The starting design is an antibody Fv modelled against an iron-sulfur cluster assembly protein from Gammaproteobacteria.

Target: MATVTEELVMETLNGIKDPELDHSLVELGLIREIDIDDDRVHVEVQLTTPHCPFAALIERNIREALMALDGVNQVTINRPCLGDA

Starting design: VH: DVQLQESGPSLVKPSQTLSLTCSVTGDSLIRLYISWIRKFPGNRLEYMGYVHFSGKTYYNPSLKSRISITRDTSKNQYYLDLNSVTTEDTATYYCANRILEYWGQGTLVTVSA VL: DIVLTQSPATLSVTPGNSVSLSCRASQSVKILLHWYQQKSHESPRLLIKFASILESGIPSRFSGSGSGTDFTLSINSVETEDFGMYFCQQADKKPYTFGGGTKLEIK

Predicted starting complex, target first:
Amino acid sequence: MATVTEELVMETLNGIKDPELDHSLVELGLIREIDIDDDRVHVEVQLTTPHCPFAALIERNIREALMALDGVNQVTINRPCLGDA
Amino acid sequence: DVQLQESGPSLVKPSQTLSLTCSVTGDSLIRLYISWIRKFPGNRLEYMGYVHFSGKTYYNPSLKSRISITRDTSKNQYYLDLNSVTTEDTATYYCANRILEYWGQGTLVTVSA
Amino acid sequence: DIVLTQSPATLSVTPGNSVSLSCRASQSVKILLHWYQQKSHESPRLLIKFASILESGIPSRFSGSGSGTDFTLSINSVETEDFGMYFCQQADKKPYTFGGGTKLEIK
């Protein structure tokens, strides 16, 4: 009985900002893939630098926000470097 | 695969409303924000505005509330309306995603009496 | 509005040589500066995002650098397919704005 939708996930992610750039991850085009399987959400996010001191904070903010949604029990995050394709 | 394609009339008379459609195929992430951009004769580009998938919009203040960007999510179509046009609105009009990574082919609209 | 000033307006180059194109912003746009190429009768094509990140599918002879107000697009060993218009665009502050462009042409 999952109630999580792609629209809800995207709106939730639009509330998360890159702390260095002060724009949402969605606005910056950094969210590259969202995959929802029942109660599991997978996100691919490309950070502007892979060694950015805020990378772990951004990942934690994504995980916490998505885990707070009704119907979400597992979140996985892949964050490849933008420059490495 | 992502495709954006503009359609609409190529000739509009002054004082009328210019109405264009952007048809989008591809990942839902592309449709999060759909933007409109225009290129004037002489190679000047202007960002016109966007519509968010929730229906929220942003409009460039230079267009003085003449602009409306709307969507029909059931058709994956996004609409630009620019009212009270003048010859200064003659341009090639493009739709694109938010970060301007994917662009339509563009459609030339001439405003002429 | 943030004004982006591109220079030079026209750049003539013999294929095989390298060039640099300048974009200067009237106030800081951090790294939220993108570069586009537009050839005759084509749509703009994103080359470089976030000042320095090469877009997927763009040849590695293109590179970008800078932050804040001064930005450079570099093309190492220009090829004939590279001729056309180049625009910078800032995405930090609304309204988003474009530079006036640099025309890259054969010498």

Residues are numbered sequentially along each chain. Binder residues are marked VH or VL, and unmarked ones belong to the target. Every structure and outcome here comes from prediction, with nothing measured in an assay.

VH CDR-H1 and CDR-H2 lie against the target's helix bearing E6, E7, M10 and E11, and CDR-H1 also reaches V26 and the strand from R32 to I34. VH E101 forms a salt bridge with R32. VL holds the loop containing L21 and H23, while VL F50 rests against L28, L30 and T48.

The first trial, VH S54A + VL I53Q, scores above the start and becomes the working design. VH position 54 has no lasting target contact with either side chain, and VL Q53 lies against L82 as the isoleucine did. These contacts do not explain the gain.

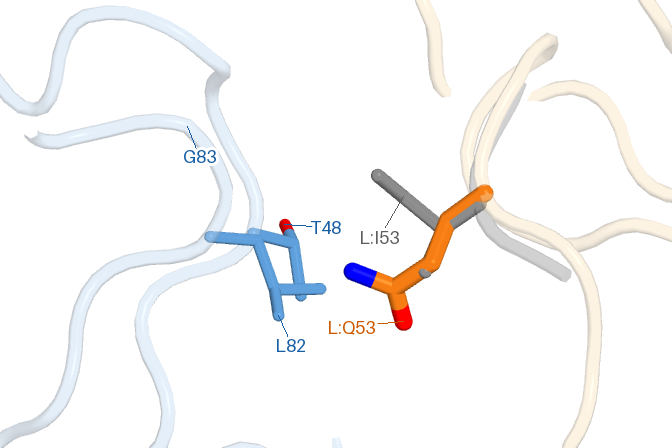
VL I53Q near T48, L82 and G83, with the old side chain gray, the new one orange and target residues blue. These views use one predicted model apiece and draw its polar contacts as dashes; the description keeps to bonds found in a majority of the models.

VH Y33S + VL K30V + VL D92Y scores far below the working design. The model cannot place this variant reliably, so only the old contacts offer clues. VL K30 hydrogen-bonded to the L21 backbone, VL D92 hydrogen-bonded to H23, and VH Y33 grazed N14, V26 and E27. Valine has no side-chain donor to replace the lysine's, but any of the changes could be responsible.

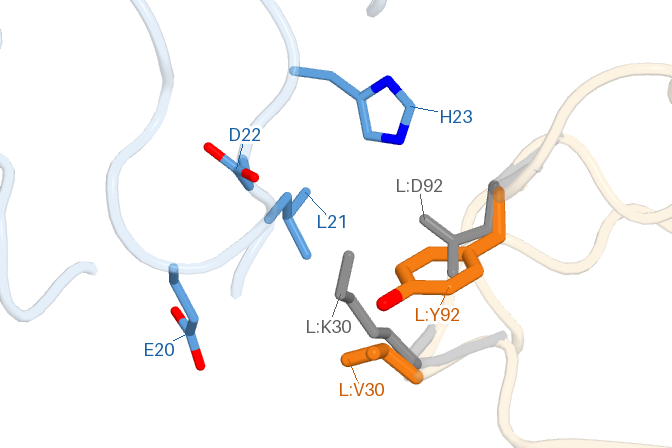
VL D92Y and VL K30V beside the E20 to H23 loop, overlaid on the earlier pose.

For VH S28D + VH Y33T, predicted affinity is much lower, and the binding mode is uncertain. VH S28 hydrogen-bonded to E6, so aspartate could put a negative charge next to that glutamate. Threonine also has less reach toward V26 than tyrosine. The two effects cannot be separated.

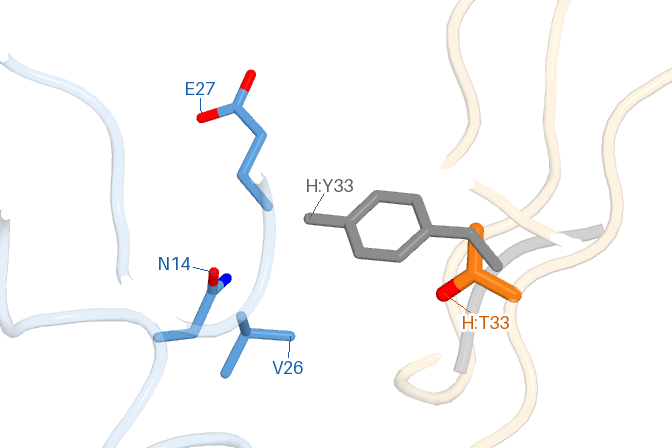
VH Y33T near N14, V26 and E27, overlaid on the earlier pose.

VH L29H + VH L32I + VL D92Y is computed to be unfavorable. VH L29 nestled against M10, R32 and E33, whereas histidine only brushes R32, suggesting that this spot suits an aliphatic side chain. VH I32 still meets M10. VL Y92 keeps the backbone hydrogen bond to H23 but trades the side-chain bond for packing. Nearby, VL L32 settles against L21 and L28, and VL K30 loses its bond to L21.

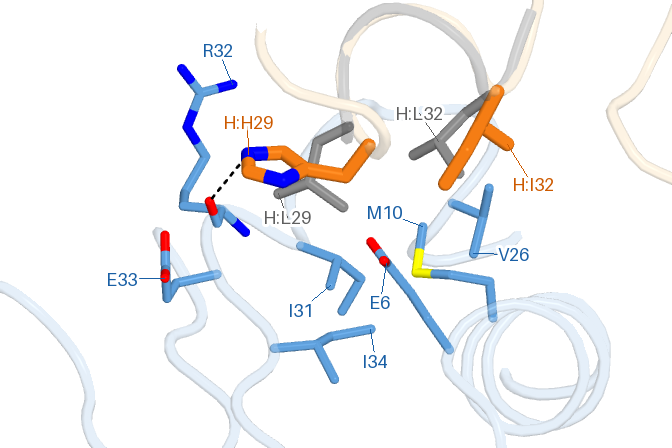
VH L29H and VH L32I near E6, M10, V26 and I31 to I34.

VH Y33E + VH E101Y scores level with the working design and is not kept. VH E33 makes only light contact, with M10 and V26. VH Y101 gives up the R32 salt bridge and just reaches L28, while VH F53 shifts from E7 toward V26. In this combination, neither the salt bridge nor a ring at VH position 33 appears essential.

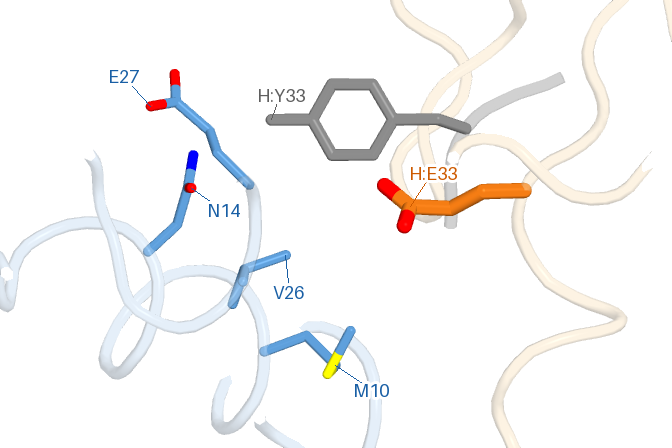
VH Y33E near M10, N14, V26 and E27.

VH L32W + VH F53L also leaves predicted affinity about unchanged and is set aside. VH L53 loses the phenylalanine's hold on E7, M10 and E11, but VH W32 spreads from M10 to cover those same residues. One aromatic ring plausibly stands in for the other. Added contacts, including a hydrogen bond from VL K49 to Q46, bring no net gain.

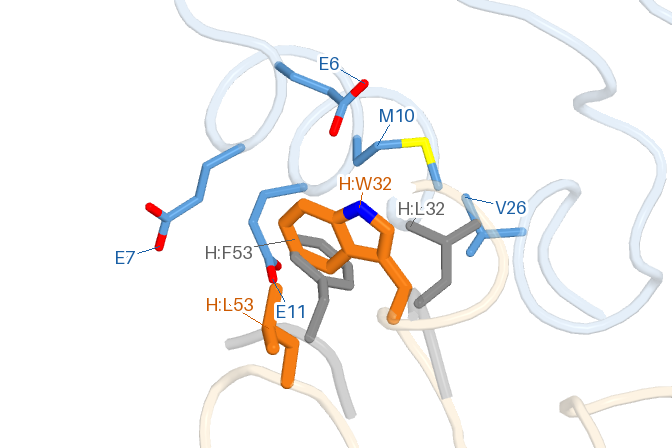
VH L32W and VH F53L near E6, E7, M10, E11 and V26.

With VH Y33H + VH I99L, the design scores far lower and has no dependable placement. VH I99 sat against G29, where the lack of a side chain allows a close approach, and leucine's different branching may fit less well. The smaller, more polar ring of VH H33 is another possible cause.

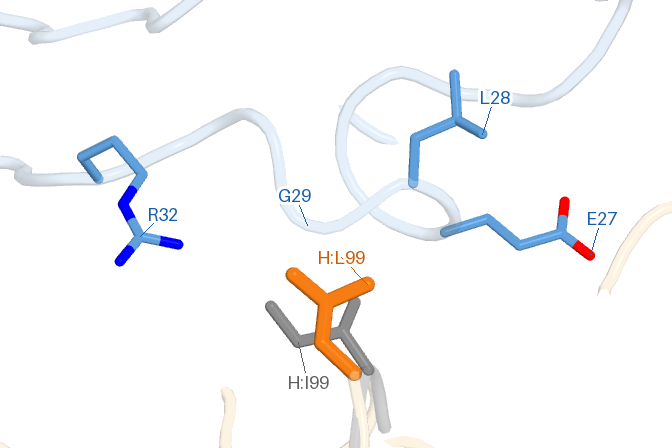
VH I99L near E27, L28, G29 and R32, overlaid on the earlier pose.

VL L32A + VL Y96W is computed to be strongly unfavorable, leaving the model unsure how the Fv docks. VL Y96 hydrogen-bonded to E27, and tryptophan lacks its hydroxyl while adding bulk. Alanine shortens VL L32, which lightly contacted L21, H23 and L28. Either could undermine the fit.

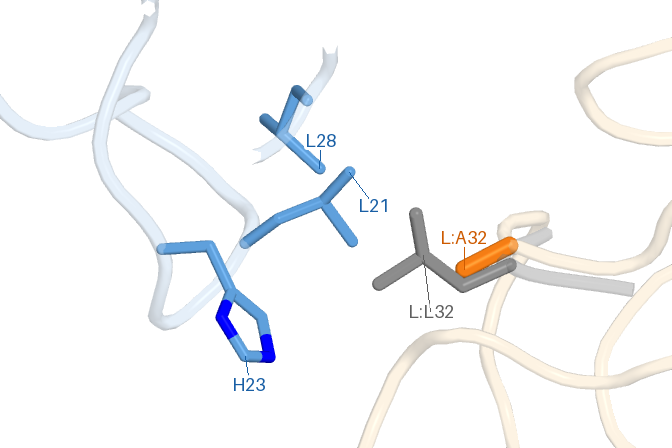
VL L32A near L21, H23 and L28.

Predicted affinity is lower for VH F53L + VL D92E. VL E92 preserves the hydrogen bonds to H23, while VH L53 again loses contact with E7, M10 and E11. This time no tryptophan at VH position 32 covers them, so the exposed helix face is the likelier cause, though the longer glutamate may contribute.

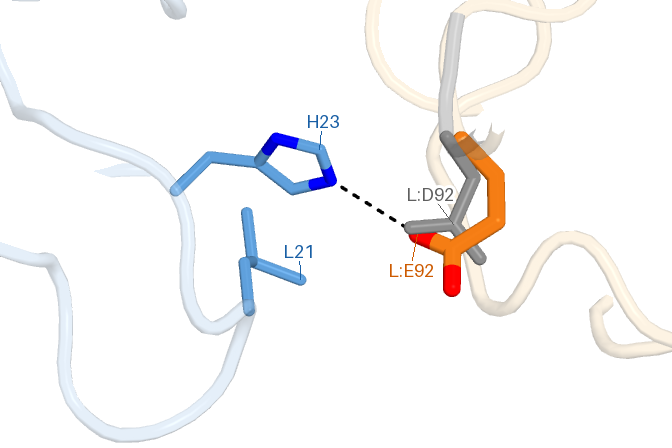
VL D92E beside L21 and H23.

VH F53Y + VL D92K scores far below the working design, with no trustworthy complex to inspect. Tyrosine adds a hydroxyl to the ring that lay on E7, M10 and E11. Lysine reverses the charge beside H23 and cannot accept a hydrogen bond through its side chain. Which matters more is unresolved.

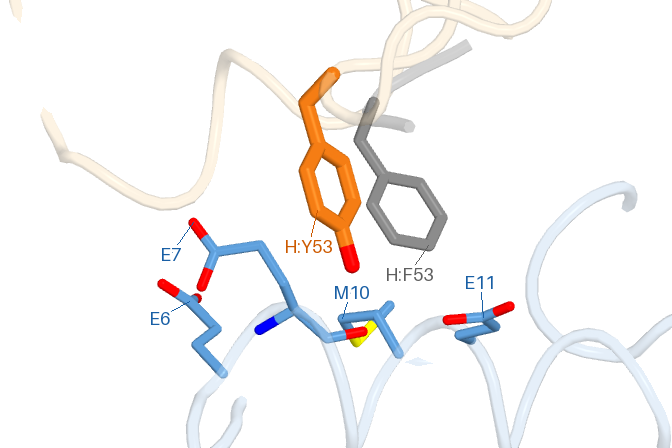
VH F53Y near E6, E7, M10 and E11, overlaid on the earlier pose.

For VL K30F + VL L32F + VL Q53M, predicted affinity falls sharply and the docking is again uncertain. Phenylalanine cannot make the bond from VL K30 to the L21 backbone, and two new rings may crowd that loop. The effect of methionine at VL position 53, beside L82, is unknown.

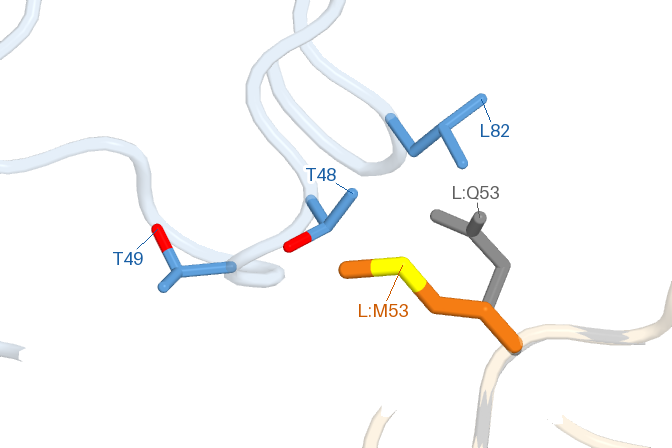
VL Q53M near T48, T49 and L82, overlaid on the earlier pose.

VH L29I + VH H52Y is computed to be favorable and becomes the working design. VH I29 keeps M10 and E33 and exchanges R32 for the hydrophobic I31 and I34. VH Y52 replaces the histidine's hydrogen bond to N14 with packing against N14 and V26. Both extend nonpolar contact, a plausible source of their joint gain.

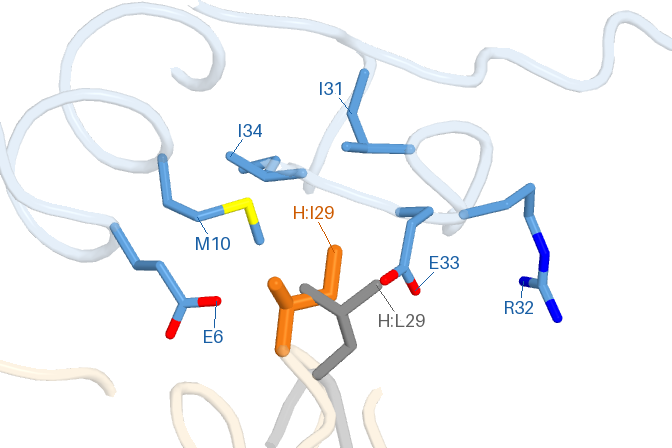
VH L29I near E6, M10 and I31 to I34.

VL Q53Y + VL D92Q scores about the same as the new working design and is not adopted. VL Q53, by now against T48, gives way to a ring touching T49 and L82, and VL F50 gains contact with L21. VL Q92 retains the hydrogen bonds to H23, suggesting that a negative charge is not required there.

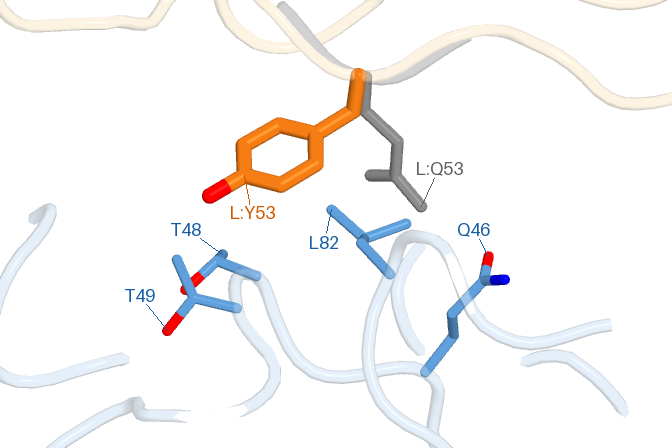
VL Q53Y near Q46, T48, T49 and L82.

VH Y33F + VH A54S + VH R98N scores above the working design and replaces it. VH F33 lies on V26 as tyrosine did, and the restored VH S54 stays clear of the target. VH R98 only skimmed V26, E27 and G29, whereas the shorter asparagine hydrogen-bonds to the V26 backbone. VL K94 also gains a salt bridge with E27. These polar contacts may explain the gain, although no change is tested alone.

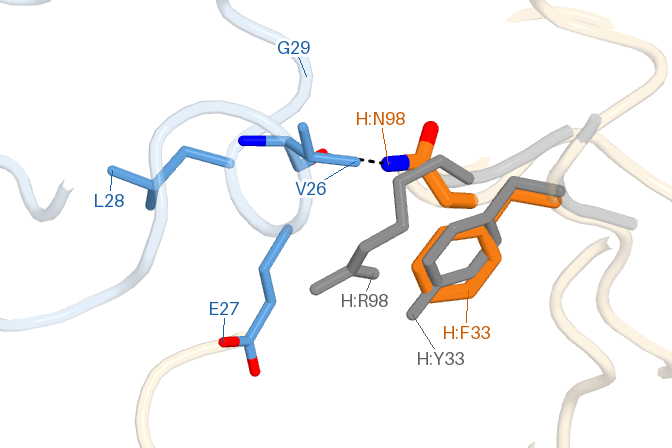
VH R98N and VH Y33F beside V26 to G29.

VH I29V + VL K30H + VL F50I is computed to be unfavorable. VH V29 keeps M10 and I34 and picks up E6, but loses I31 and R32. VL H30 touches L21 without the backbone hydrogen bond, and VL I50 keeps T48 but loses L28 and L30. VL L32 moves onto L21 and H23, while VH Y52 leaves N14 and VL Y96 loses its bond to E27. The cost probably reflects several of these losses.

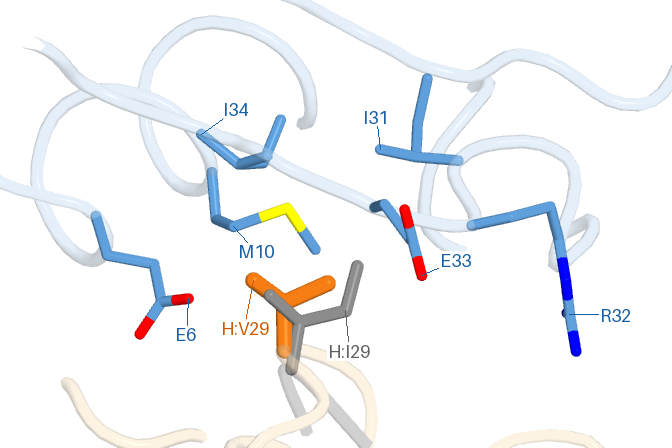
VH I29V near E6, M10 and I31 to I34.

The best design overall carries VH L29I + VH Y33F + VH H52Y + VH R98N + VL I53Q. It scores far above the start, and its predicted interface is moderately confident.

Final design: VH: DVQLQESGPSLVKPSQTLSLTCSVTGDSIIRLFISWIRKFPGNRLEYMGYVYFSGKTYYNPSLKSRISITRDTSKNQYYLDLNSVTTEDTATYYCANNILEYWGQGTLVTVSA VL: DIVLTQSPATLSVTPGNSVSLSCRASQSVKILLHWYQQKSHESPRLLIKFASQLESGIPSRFSGSGSGTDFTLSINSVETEDFGMYFCQQADKKPYTFGGGTKLEIK

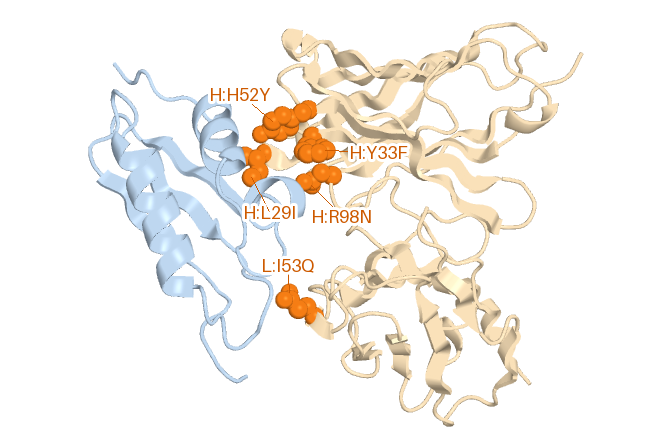
The final complex, with the target pale blue, the binder pale orange and side chains that differ from the start shown as orange spheres.

Although every change was tested in combination, the predictions favor a recognizable pattern. VH wants isoleucine at position 29 against M10, I31 and I34, an aromatic ring over E7 and E11 from position 53 or 32, and VH F33 and VH Y52 around V26. VL F50 covers L28 and L30.

Around this packing, the favored design pairs VH N98 with the V26 backbone, VL K30 with the L21 backbone, and VL D92 with H23, where glutamine also appears tolerated. VL K94 and VL Y96 engage E27, and VH R31 pairs with E6. The salt bridge from VH E101 to R32 seems more dispensable.

The predictions argue against uncovering the M10 helix, putting histidine or valine at VH position 29, shrinking VL F50, or replacing VL K30 and VL Y96 with residues that lose their hydrogen bonds. Serine, threonine or histidine at VH position 33, and tyrosine or lysine at VL position 92, also deserve caution, since they appear only in lower-scoring variants.